The target was a MoaD/ThiS family protein from Chloroflexota.

Target sequence: MTVRFTGELRSLAGQGSMLLSLEEGATLRDAIVAAGELASPAFAEQAIRPFLEGKPGVPLLLLNRRLCSGSELDRMVGEGDVVAFVLPMEGG

Starting nanobody, numbered sequentially along the chain: QVQLVETGGGSVQAGDSLTLSCAASERISDFLRMGWYRQVPGKEREPVAALYRGVITVNYADSVEGRFTISRDNAKNTMYLRMSSLKPEDTAVYYCAAGGLDDPFGGFPYWGQGTQVTVSS

Predicted starting complex, target first:
Amino acid sequence: MTVRFTGELRSLAGQGSMLLSLEEGATLRDAIVAAGELASPAFAEQAIRPFLEGKPGVPLLLLNRRLCSGSELDRMVGEGDVVAFVLPMEGG
Amino acid sequence: QVQLVETGGGSVQAGDSLTLSCAASERISDFLRMGWYRQVPGKEREPVAALYRGVITVNYADSVEGRFTISRDNAKNTMYLRMSSLKPEDTAVYYCAAGGLDDPFGGFPYWGQGTQVTVSS
């Protein structure tokens, strides 16, 4: 799995992307929690935690360029999938 | 009532290998994260290696990458740290740590008592 951090999220995560090797049966939830922990403590606390808690103003999650909601976190994911964290667009 | 118990520490010579074990009172597969930290007297605990549920990718400290291997055996309910090519700088108390049992966040709230590793030149 490839994980991408876009825009200003790259500074918070400390990197623009990472590769994750996943166990069989891994869920999107497992992957994004681990991605946050592996990226930086700041990203885990400031982006991943609020996202999982359903708070507004958090990064959007894309799976294979499709927007994912919190209700889809139990979907299985694998080696060929791409997850991206992007900032919401504001008026413009 | 979560208990973590480290074993396998001891005194060895530079270049030797040593394997630490961490046994848990809970199923280790129920933790979102498990890891090893070490502490040299007078310094803060530093991360050594960490595992995450669902993910094979491992987080190693730069100073140990290529020499240490973290793993877990769910059937034996044990996490391991295999340390090879040991150096005097690896001398420390090694702690097993775990988190994400009830709260997916909060770092590593559960810790073992520590086991001493001493590497002589």
């Amino acid at each position: 799995m490839t994980v991408r951090f876009t825009g200003e999220l790259r500074s918070l995560a400390g990197q623009g992307s990472m590769l994750l090797s996943l166990e069989e049966g891994a869920t999107l939830r497992d992957a994004i929690v681990a991605a946050g922990e592996l990226a930086s403590p700041a990203f885990a606390e400031q982006a991943i935690r609020p996202f999982l808690e359903g708070k507004p103003g958090v990064p959007l999650l894309l799976l294979n360029r499709r927007l994912c909601s919190g209700s889809e976190l139990d979907r299985m994911v694998g080696e060929g999938d791409v997850v991206a964290f992007v900032l919401p667009m504001e008026g413009g | 009532q979560v208990q973590l118990v480290e074993t396998g520490g001891g005194s060895v010579q530079a270049g030797d290998s040593l394997t630490l074990s961490c046994a848990a009172s809970e199923r280790i597969s129920d933790f979102l994260r498990m890891g090893w930290y070490r502490q040299v007297p007078g310094k803060e605990r530093e991360p050594v290696a960490a595992l995450y549920r669902g993910v094979i990718t491992v987080n190693y400290a730069d100073s140990v990458e290529g020499r240490f291997t973290i793993s877990r055996d769910n059937a034996k309910n044990t996490m391991y740290l295999r340390m090879s090519s040991l150096k005097p700088e690896d001398t420390a108390v090694y702690y097993c740590a775990a988190g994400g049992l009830d709260d997916p966040f909060g770092g590593f709230p559960y810790w073992g008592q520590g086991t001493q590793v001493t590497v002589s030149s």

All structures and binding outcomes here were computational predictions, and none was measured.

The first design made the binder swaps Thr57→Asp/Pro104→Tyr. Thr57, in CDR2, had hydrogen-bonded to the backbone of target Ser21, while Pro104, in CDR3, had no lasting contact. In this variant, the binder's predicted hold was stronger, and it became the baseline. Asp57 kept a bond to the Ser21 backbone and lay against target Leu20 and Ser21. Tyr104 reached target Ile48, Arg49 and Leu52, taking over the last from binder Phe105. Covering that helical patch with a ring plausibly helped, though neither swap was tested alone.

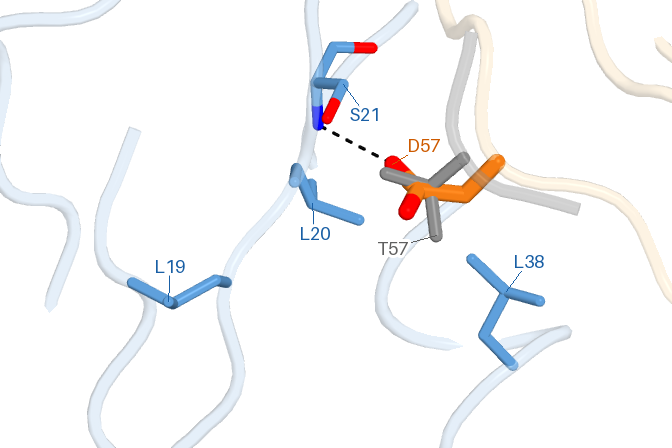
Thr57→Asp beside target Leu19, Leu20, Ser21 and Leu38, with the old side chain gray, the new one orange and target residues blue. Only one of the repeated predictions is pictured each time, with dashes for its possible hydrogen bonds; a bond that most other predictions lack is treated as absent in the text.

Asp57→Arg/Asn59→Asp changed that new aspartate and a CDR2 neighbor that grazed target Glu37 and Leu38. Predicted binding after these swaps was much weaker. Arg57 left target Leu20 and Ser21 for Leu38, Asp59 only brushed Leu38, and binder Tyr52 lost target Ala34. Giving up the hydrogen bond to Ser21 may have been part of the cost.

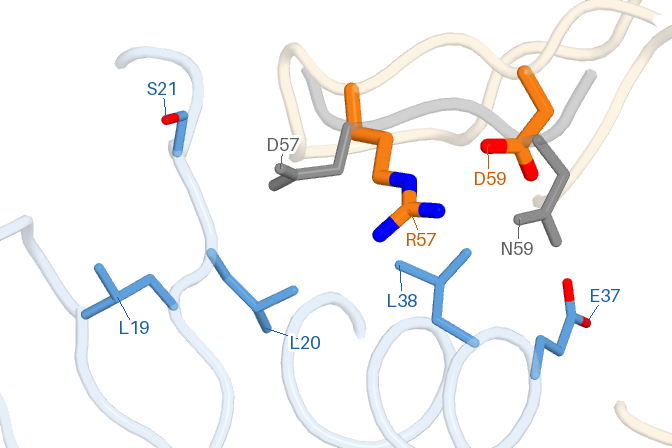
Asp57→Arg/Asn59→Asp with target Leu19, Leu20, Ser21, Glu37 and Leu38.

Asp57→Val/Phe105→Trp replaced the same aspartate along with a CDR3 ring that rested on target Arg49. With these in place, the modelled binder engaged the target far worse than the baseline did. No reliable bound arrangement emerged. Valine cannot form side-chain hydrogen bonds and tryptophan needs more room, so either could have been responsible.

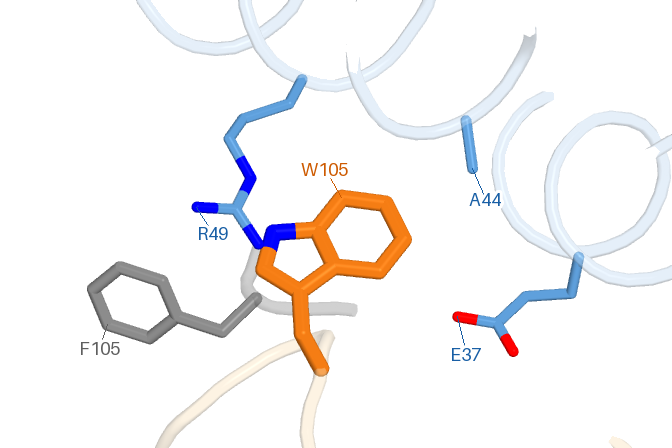
Phe105→Trp with target Glu37, Ala44 and Arg49.

Leu101→Asp altered a CDR3 residue with no regular partner on the target. In this variant, the computed hold was stronger, and the swap was carried forward. Asp101 just reached target Arg29. The contact was marginal, but an acid probably suited that positively charged neighborhood better than a hydrophobic leucine.

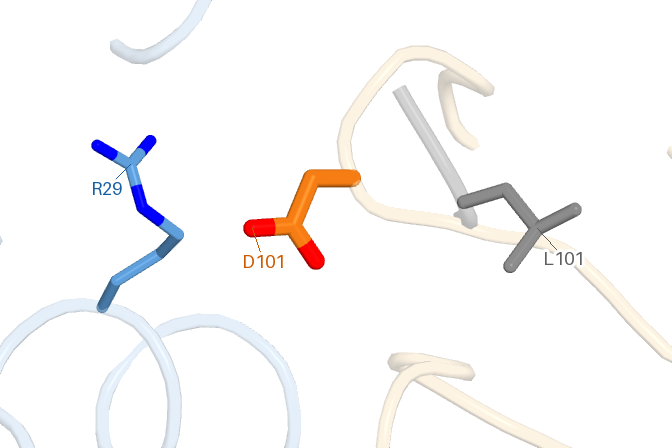
Leu101→Asp near target Arg29, with the old binder laid onto the new pose.

Next came Ile56→Thr/Tyr104→Asp. Ile56, in CDR2, had paired its backbone with target Ser21 and leaned on Ser21 and Leu22; in this baseline Tyr104 touched target Leu52. Binding after the swaps was predicted to be weaker. Thr56 kept the pairing, added a hydrogen bond to Ser21 and touched target Glu23. Asp104 made no sustained contact, however, and binder Phe105 lost a backbone hydrogen bond to target Arg49. The loosened CDR3 seemed the likelier cause.

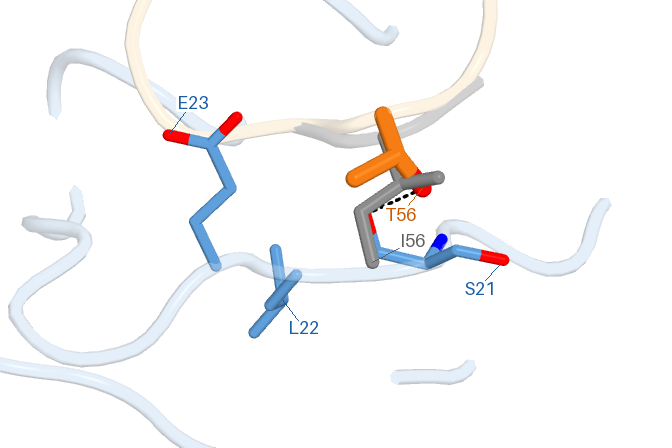
Ile56→Thr with target Ser21, Leu22 and Glu23.

Val58→Trp enlarged a CDR2 residue that only skimmed target Leu38. With tryptophan in place, predicted engagement fell far below the baseline's. The binder could not be placed with confidence. Valine may have mattered for the shape of CDR2, which a bulky ring could disturb.

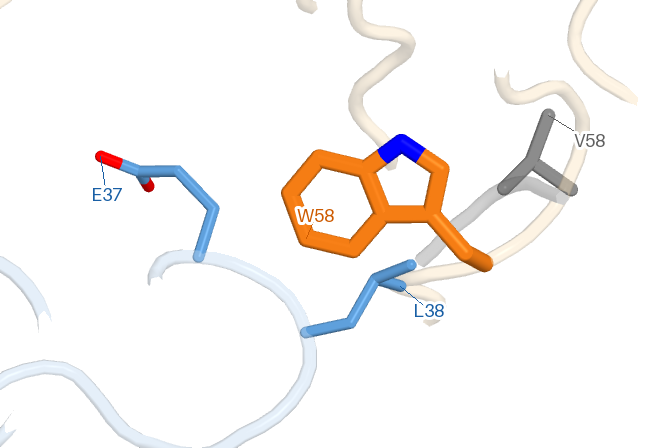
Val58→Trp near target Glu37 and Leu38, with the variant laid onto the earlier pose.

In Asp57→Tyr/Phe105→Ile, the aspartate had touched target Leu20 and bonded to Ser21, while the phenylalanine had lain against target Arg49 and Leu52. This variant's expected hold was much weaker. Its pose was too uncertain to read contacts from. Each replacement of Asp57 had fared badly, which suggested a preference for a small polar residue, although each came with a second swap.

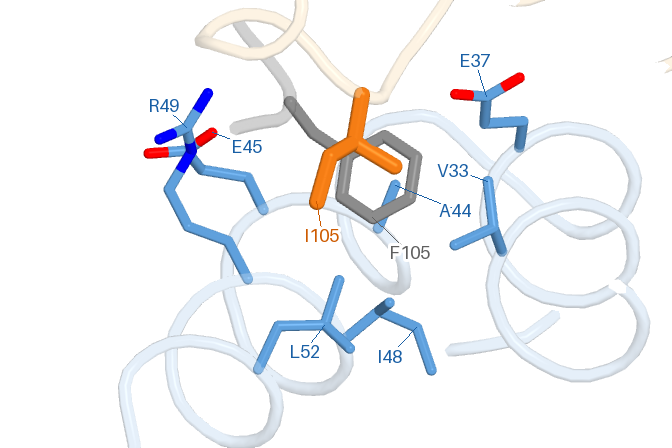
Phe105→Ile with target Val33, Glu37, Ile48, Arg49 and Leu52 among its neighbors.

Ile56→Phe/Tyr104→Val revisited the isoleucine on target Ser21 and Leu22 and the tyrosine on target Leu52. Computed binding after this pair was weaker. Phe56 kept the isoleucine's contacts and added target Glu23, and Val104 still met Leu52, so the contacts did not explain the decline.

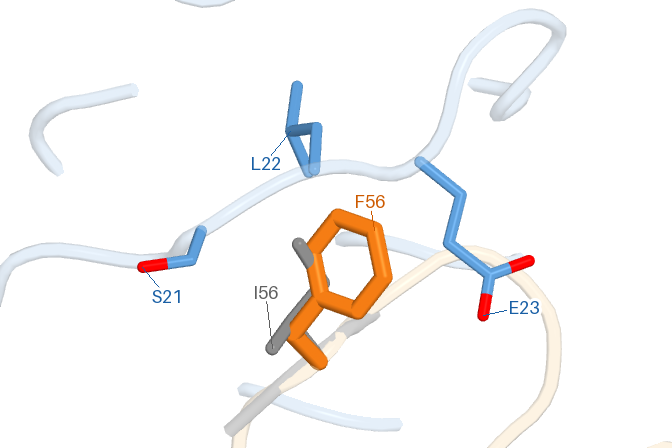
Ile56→Phe with target Ser21, Leu22 and Glu23.

Ile56→Arg/Phe105→Pro replaced that isoleucine and the phenylalanine that touched target Arg49 and Leu52 and bonded to Arg49 through its backbone. With both in place, the target was predicted to be engaged better, and this design became the baseline. Arg56 kept the pairing with Ser21 and gained a hydrogen bond to the backbone of target Leu22. Pro105 retained only the packing against Arg49, while binder Tyr104 picked up target Ile48. The extra bond or a proline-stiffened CDR3 could have helped; their shares could not be separated.

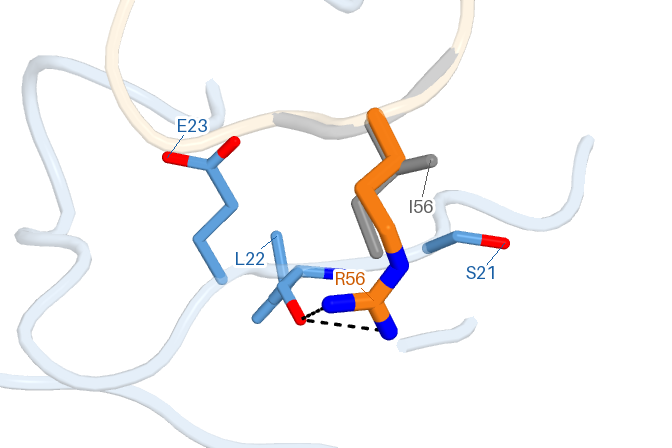
Ile56→Arg with target Ser21, Leu22 and Glu23.

Val58→Pro/Gly106→Phe changed the valine near target Leu38 and a CDR3 glycine without a settled contact. In this variant, the modelled hold was far weaker. Phe106 spread across target Val33, Glu37, Ala44, Ile48, Arg49 and Leu52. Meanwhile Pro58 lost touch with the target, binder Val55 left target Ala34, and binder Asp57 let go of Leu20 and Ser21. The broad new contact apparently could not make up for a disturbed CDR2.

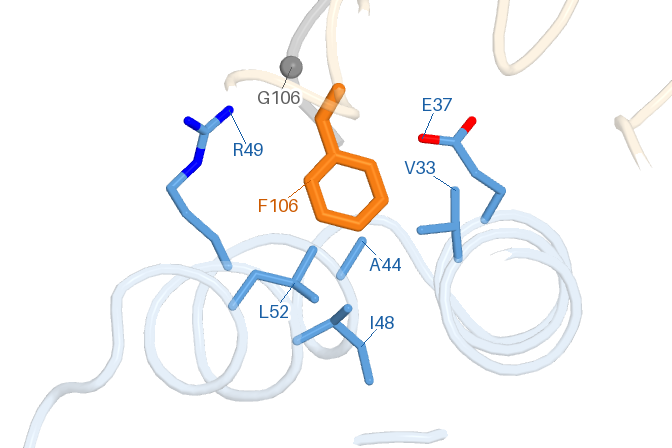
Gly106→Phe with target Val33, Glu37, Ala44, Ile48, Arg49 and Leu52, the old binder laid onto the new pose.

Phe108→Tyr added a hydroxyl to a CDR3 ring that did not consistently reach the target. Predicted binding afterward was about the same, and the baseline stood. Tyr108 also stayed clear, which probably explained the indifference, although the salt bridge from binder Arg33 to target Glu37 disappeared.

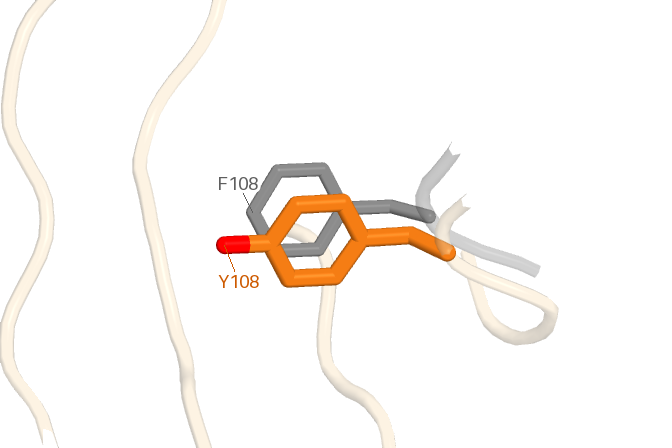
Phe108→Tyr, with no target residue close enough to draw.

Leu32→Ala/Gly106→Phe shortened a CDR1 leucine that sat on target Val33 and again replaced the unengaged glycine. With these in place, computed engagement was worse than the baseline's. Ala32 no longer reached Val33, and Phe106 settled on target Ala44 and Glu45. A salt bridge that binder Asp101 made with target Arg29 in the baseline also broke. Either loss could have contributed.

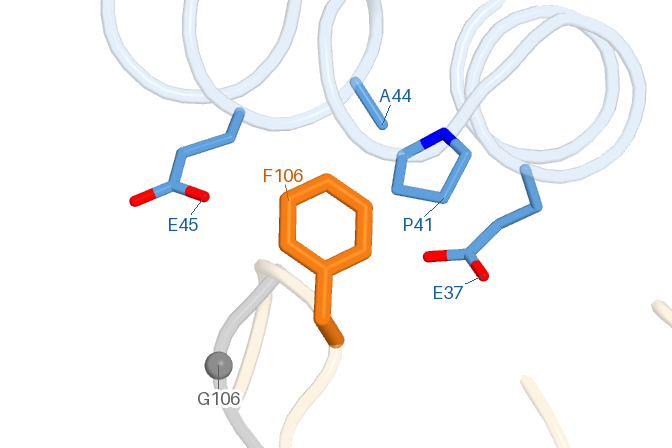
Gly106→Phe with target Glu37, Pro41, Ala44 and Glu45, the old binder laid onto the new pose.

Gly106→Phe was then made alone, at a position with no contact to give up. In this variant, the predicted hold was weaker. The ring met target Arg49, Leu52 and Glu53, but binder Asp101 lost its bridge to Arg29, and binder Tyr104 lost both target Val33 and its hydrogen bond to Glu37. The added bulk seemed to pull CDR3 away from more useful contacts.

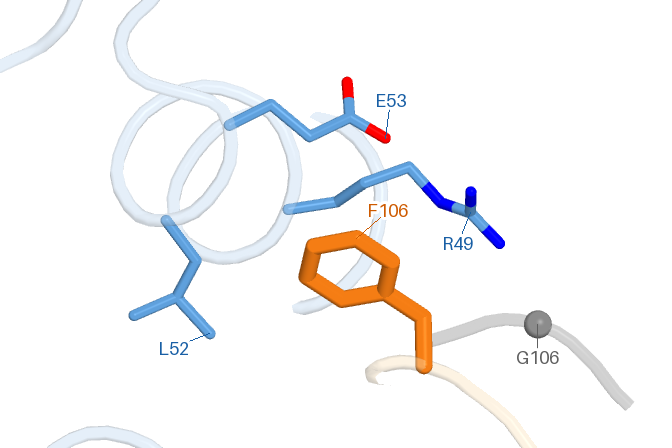
Gly106→Phe with target Arg49, Leu52 and Glu53.

Val58→Pro, at the valine bordering target Leu38, was also tried alone. Modelled binding after this swap was much weaker. Pro58 had no stable contact, binder Tyr52 and Val55 came off target Ala34, and binder Arg53 stopped packing against target Asp30. New contacts from binder Asp57 and Tyr104 did not compensate. Proline restricts the backbone and lacks an amide hydrogen, so this result, like the tryptophan one, suggested that Val58 supported the conformation of CDR2.

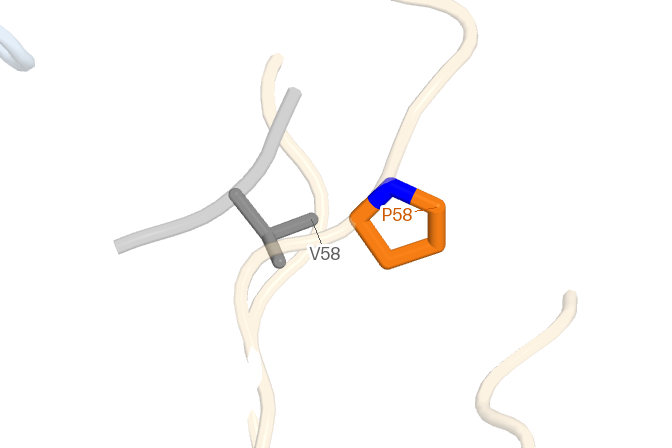
Val58→Pro, with no target residue near enough to show.

Gly99→Ala/Gly106→Phe replaced two CDR3 glycines, neither in regular contact with the target. With the pair in place, the target was predicted to be engaged about as well as by the baseline, which was retained. Phe106 lay on target Glu37, Ala44, Glu45 and Arg49. Binder Pro105 shifted from Arg49 to Leu52 and binder Tyr104 lost Ile48, but the bridge to target Arg29 survived. Ala99 stayed off the target and may have helped the loop accommodate the ring.

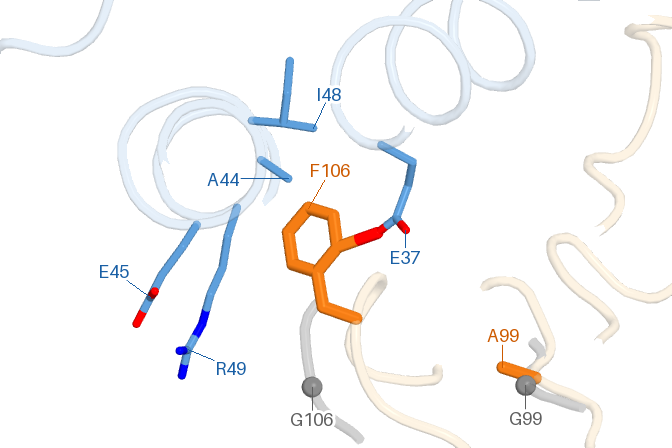
Gly99→Ala/Gly106→Phe with target Glu37, Ala44, Glu45, Ile48 and Arg49.

Asp102→Gly/Gly106→Phe likewise changed CDR3 residues that lacked firm target partners. This variant's computed hold was weaker. Gly102 found no partner, and Phe106 again touched target Glu37, Ala44, Glu45 and Arg49. Binder Asn59 slipped off target Leu38, and the bonds from binder Asp101 to Arg29 and binder Tyr104 to Glu37 broke. What happened around the ring appeared to matter more than what it touched.

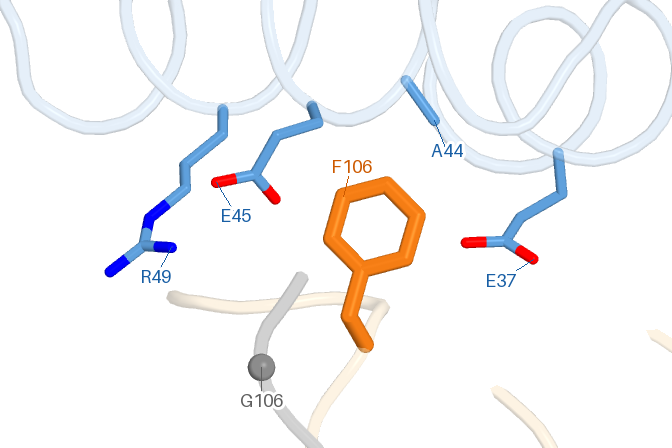
Gly106→Phe with target Glu37, Ala44, Glu45 and Arg49.

Arg53→Asn/Arg56→Tyr exchanged two CDR2 arginines, the first salt-bridged to target Asp30 and the second bonded to the backbone of target Ser21 and Leu22. Expected binding after these swaps was far weaker. No dependable complex was obtained. Removing positive charge near the target's acidic Asp30 and Glu23 was a plausible cause.

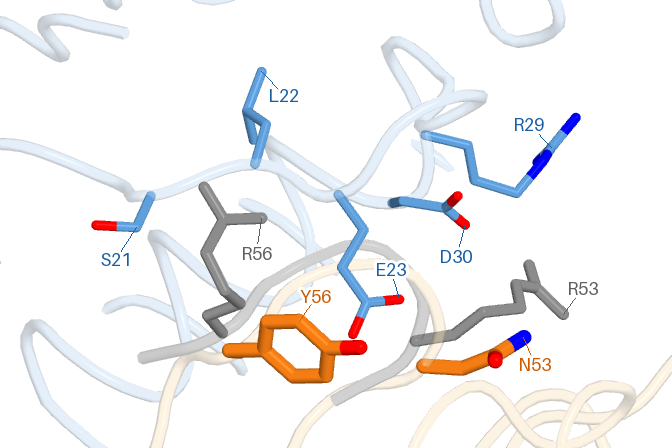
Arg53→Asn/Arg56→Tyr with target Ser21, Leu22, Glu23, Arg29 and Asp30, the variant laid onto the earlier pose.

Gly54→Thr/Arg56→Tyr combined the same tyrosine swap with one at a CDR2 glycine whose backbone paired with target Glu23. With these in place, predicted engagement was far worse than the baseline's. The binder's position was again unresolved. Threonine may not have tolerated the glycine's backbone shape, but Tyr56 was common to both designs and could equally have been the problem.

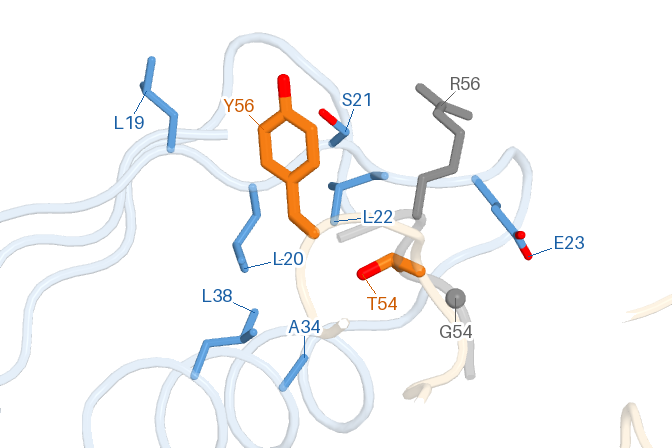
Gly54→Thr/Arg56→Tyr with target Leu19 through Glu23, Ala34 and Leu38, the variant laid onto the earlier pose.

In Asn59→Gln/Tyr104→Arg, the asparagine had bonded to the backbone of target Glu37 and touched Leu38. The tyrosine had covered target Val33, Glu37, Ile48 and Leu52 and hydrogen-bonded to Glu37. This variant's modelled hold was much weaker. Gln59 only brushed its old partners, and Arg104 sat close to target Arg49. Binder Gly106 gained a backbone bond to Glu37, but the bridge to target Arg29 was lost. Charge repulsion and lost packing probably both counted.

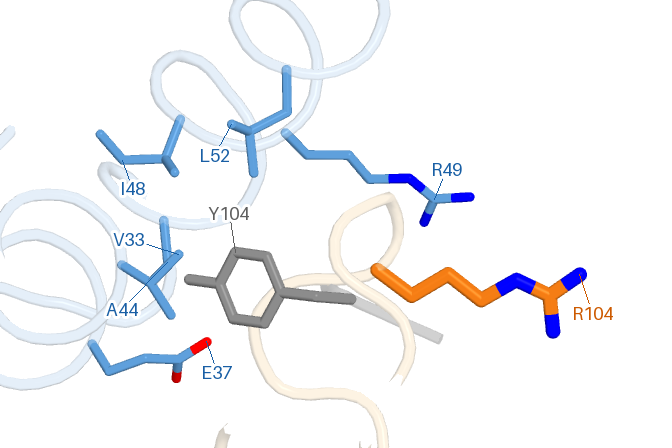
Tyr104→Arg with target Val33, Glu37, Ala44, Ile48, Arg49 and Leu52.

The best design overall carried Ile56→Arg/Thr57→Asp/Leu101→Asp/Pro104→Tyr/Phe105→Pro. It was predicted to bind far better than the starting nanobody, through a confidently modelled interface.

Final sequence: QVQLVETGGGSVQAGDSLTLSCAASERISDFLRMGWYRQVPGKEREPVAALYRGVRDVNYADSVEGRFTISRDNAKNTMYLRMSSLKPEDTAVYYCAAGGDDDYPGGFPYWGQGTQVTVSS

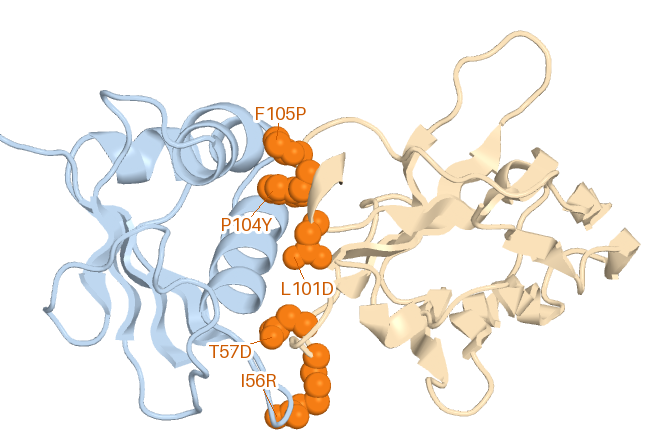
The final complex, with the target pale blue, the binder pale orange and side chains that differ from the start as orange spheres.

The predictions favored a binder whose CDR2 hydrogen-bonded along the target backbone from Ser21 to Glu23, using glycine at 54, arginine at 56 and a short, polar aspartate at 57, with Val58 apparently supporting the shape. Binder Leu32, Tyr52, Val55 and Asn59 covered the target helix around Val33, Ala34 and Leu38. In CDR3, the preferred pair was an aromatic Tyr104, spanning target Val33, Glu37, Ile48 and Leu52, and a compact Pro105 against Arg49. Charges were complementary: binder Arg33, Arg53 and framework Arg72 met target Glu37, Asp30 and Glu23 respectively, and binder Asp101, the only swap shown to help on its own, met Arg29.

The predictions disfavored tryptophan or proline at binder position 58, and phenylalanine at 106 at best broke even despite its added contacts. On the less certain evidence of paired swaps, they also argued against replacing binder Arg53, Gly54, Asp57, Asn59 or Tyr104, putting tyrosine at 56, or bringing a positive charge close to target Arg49.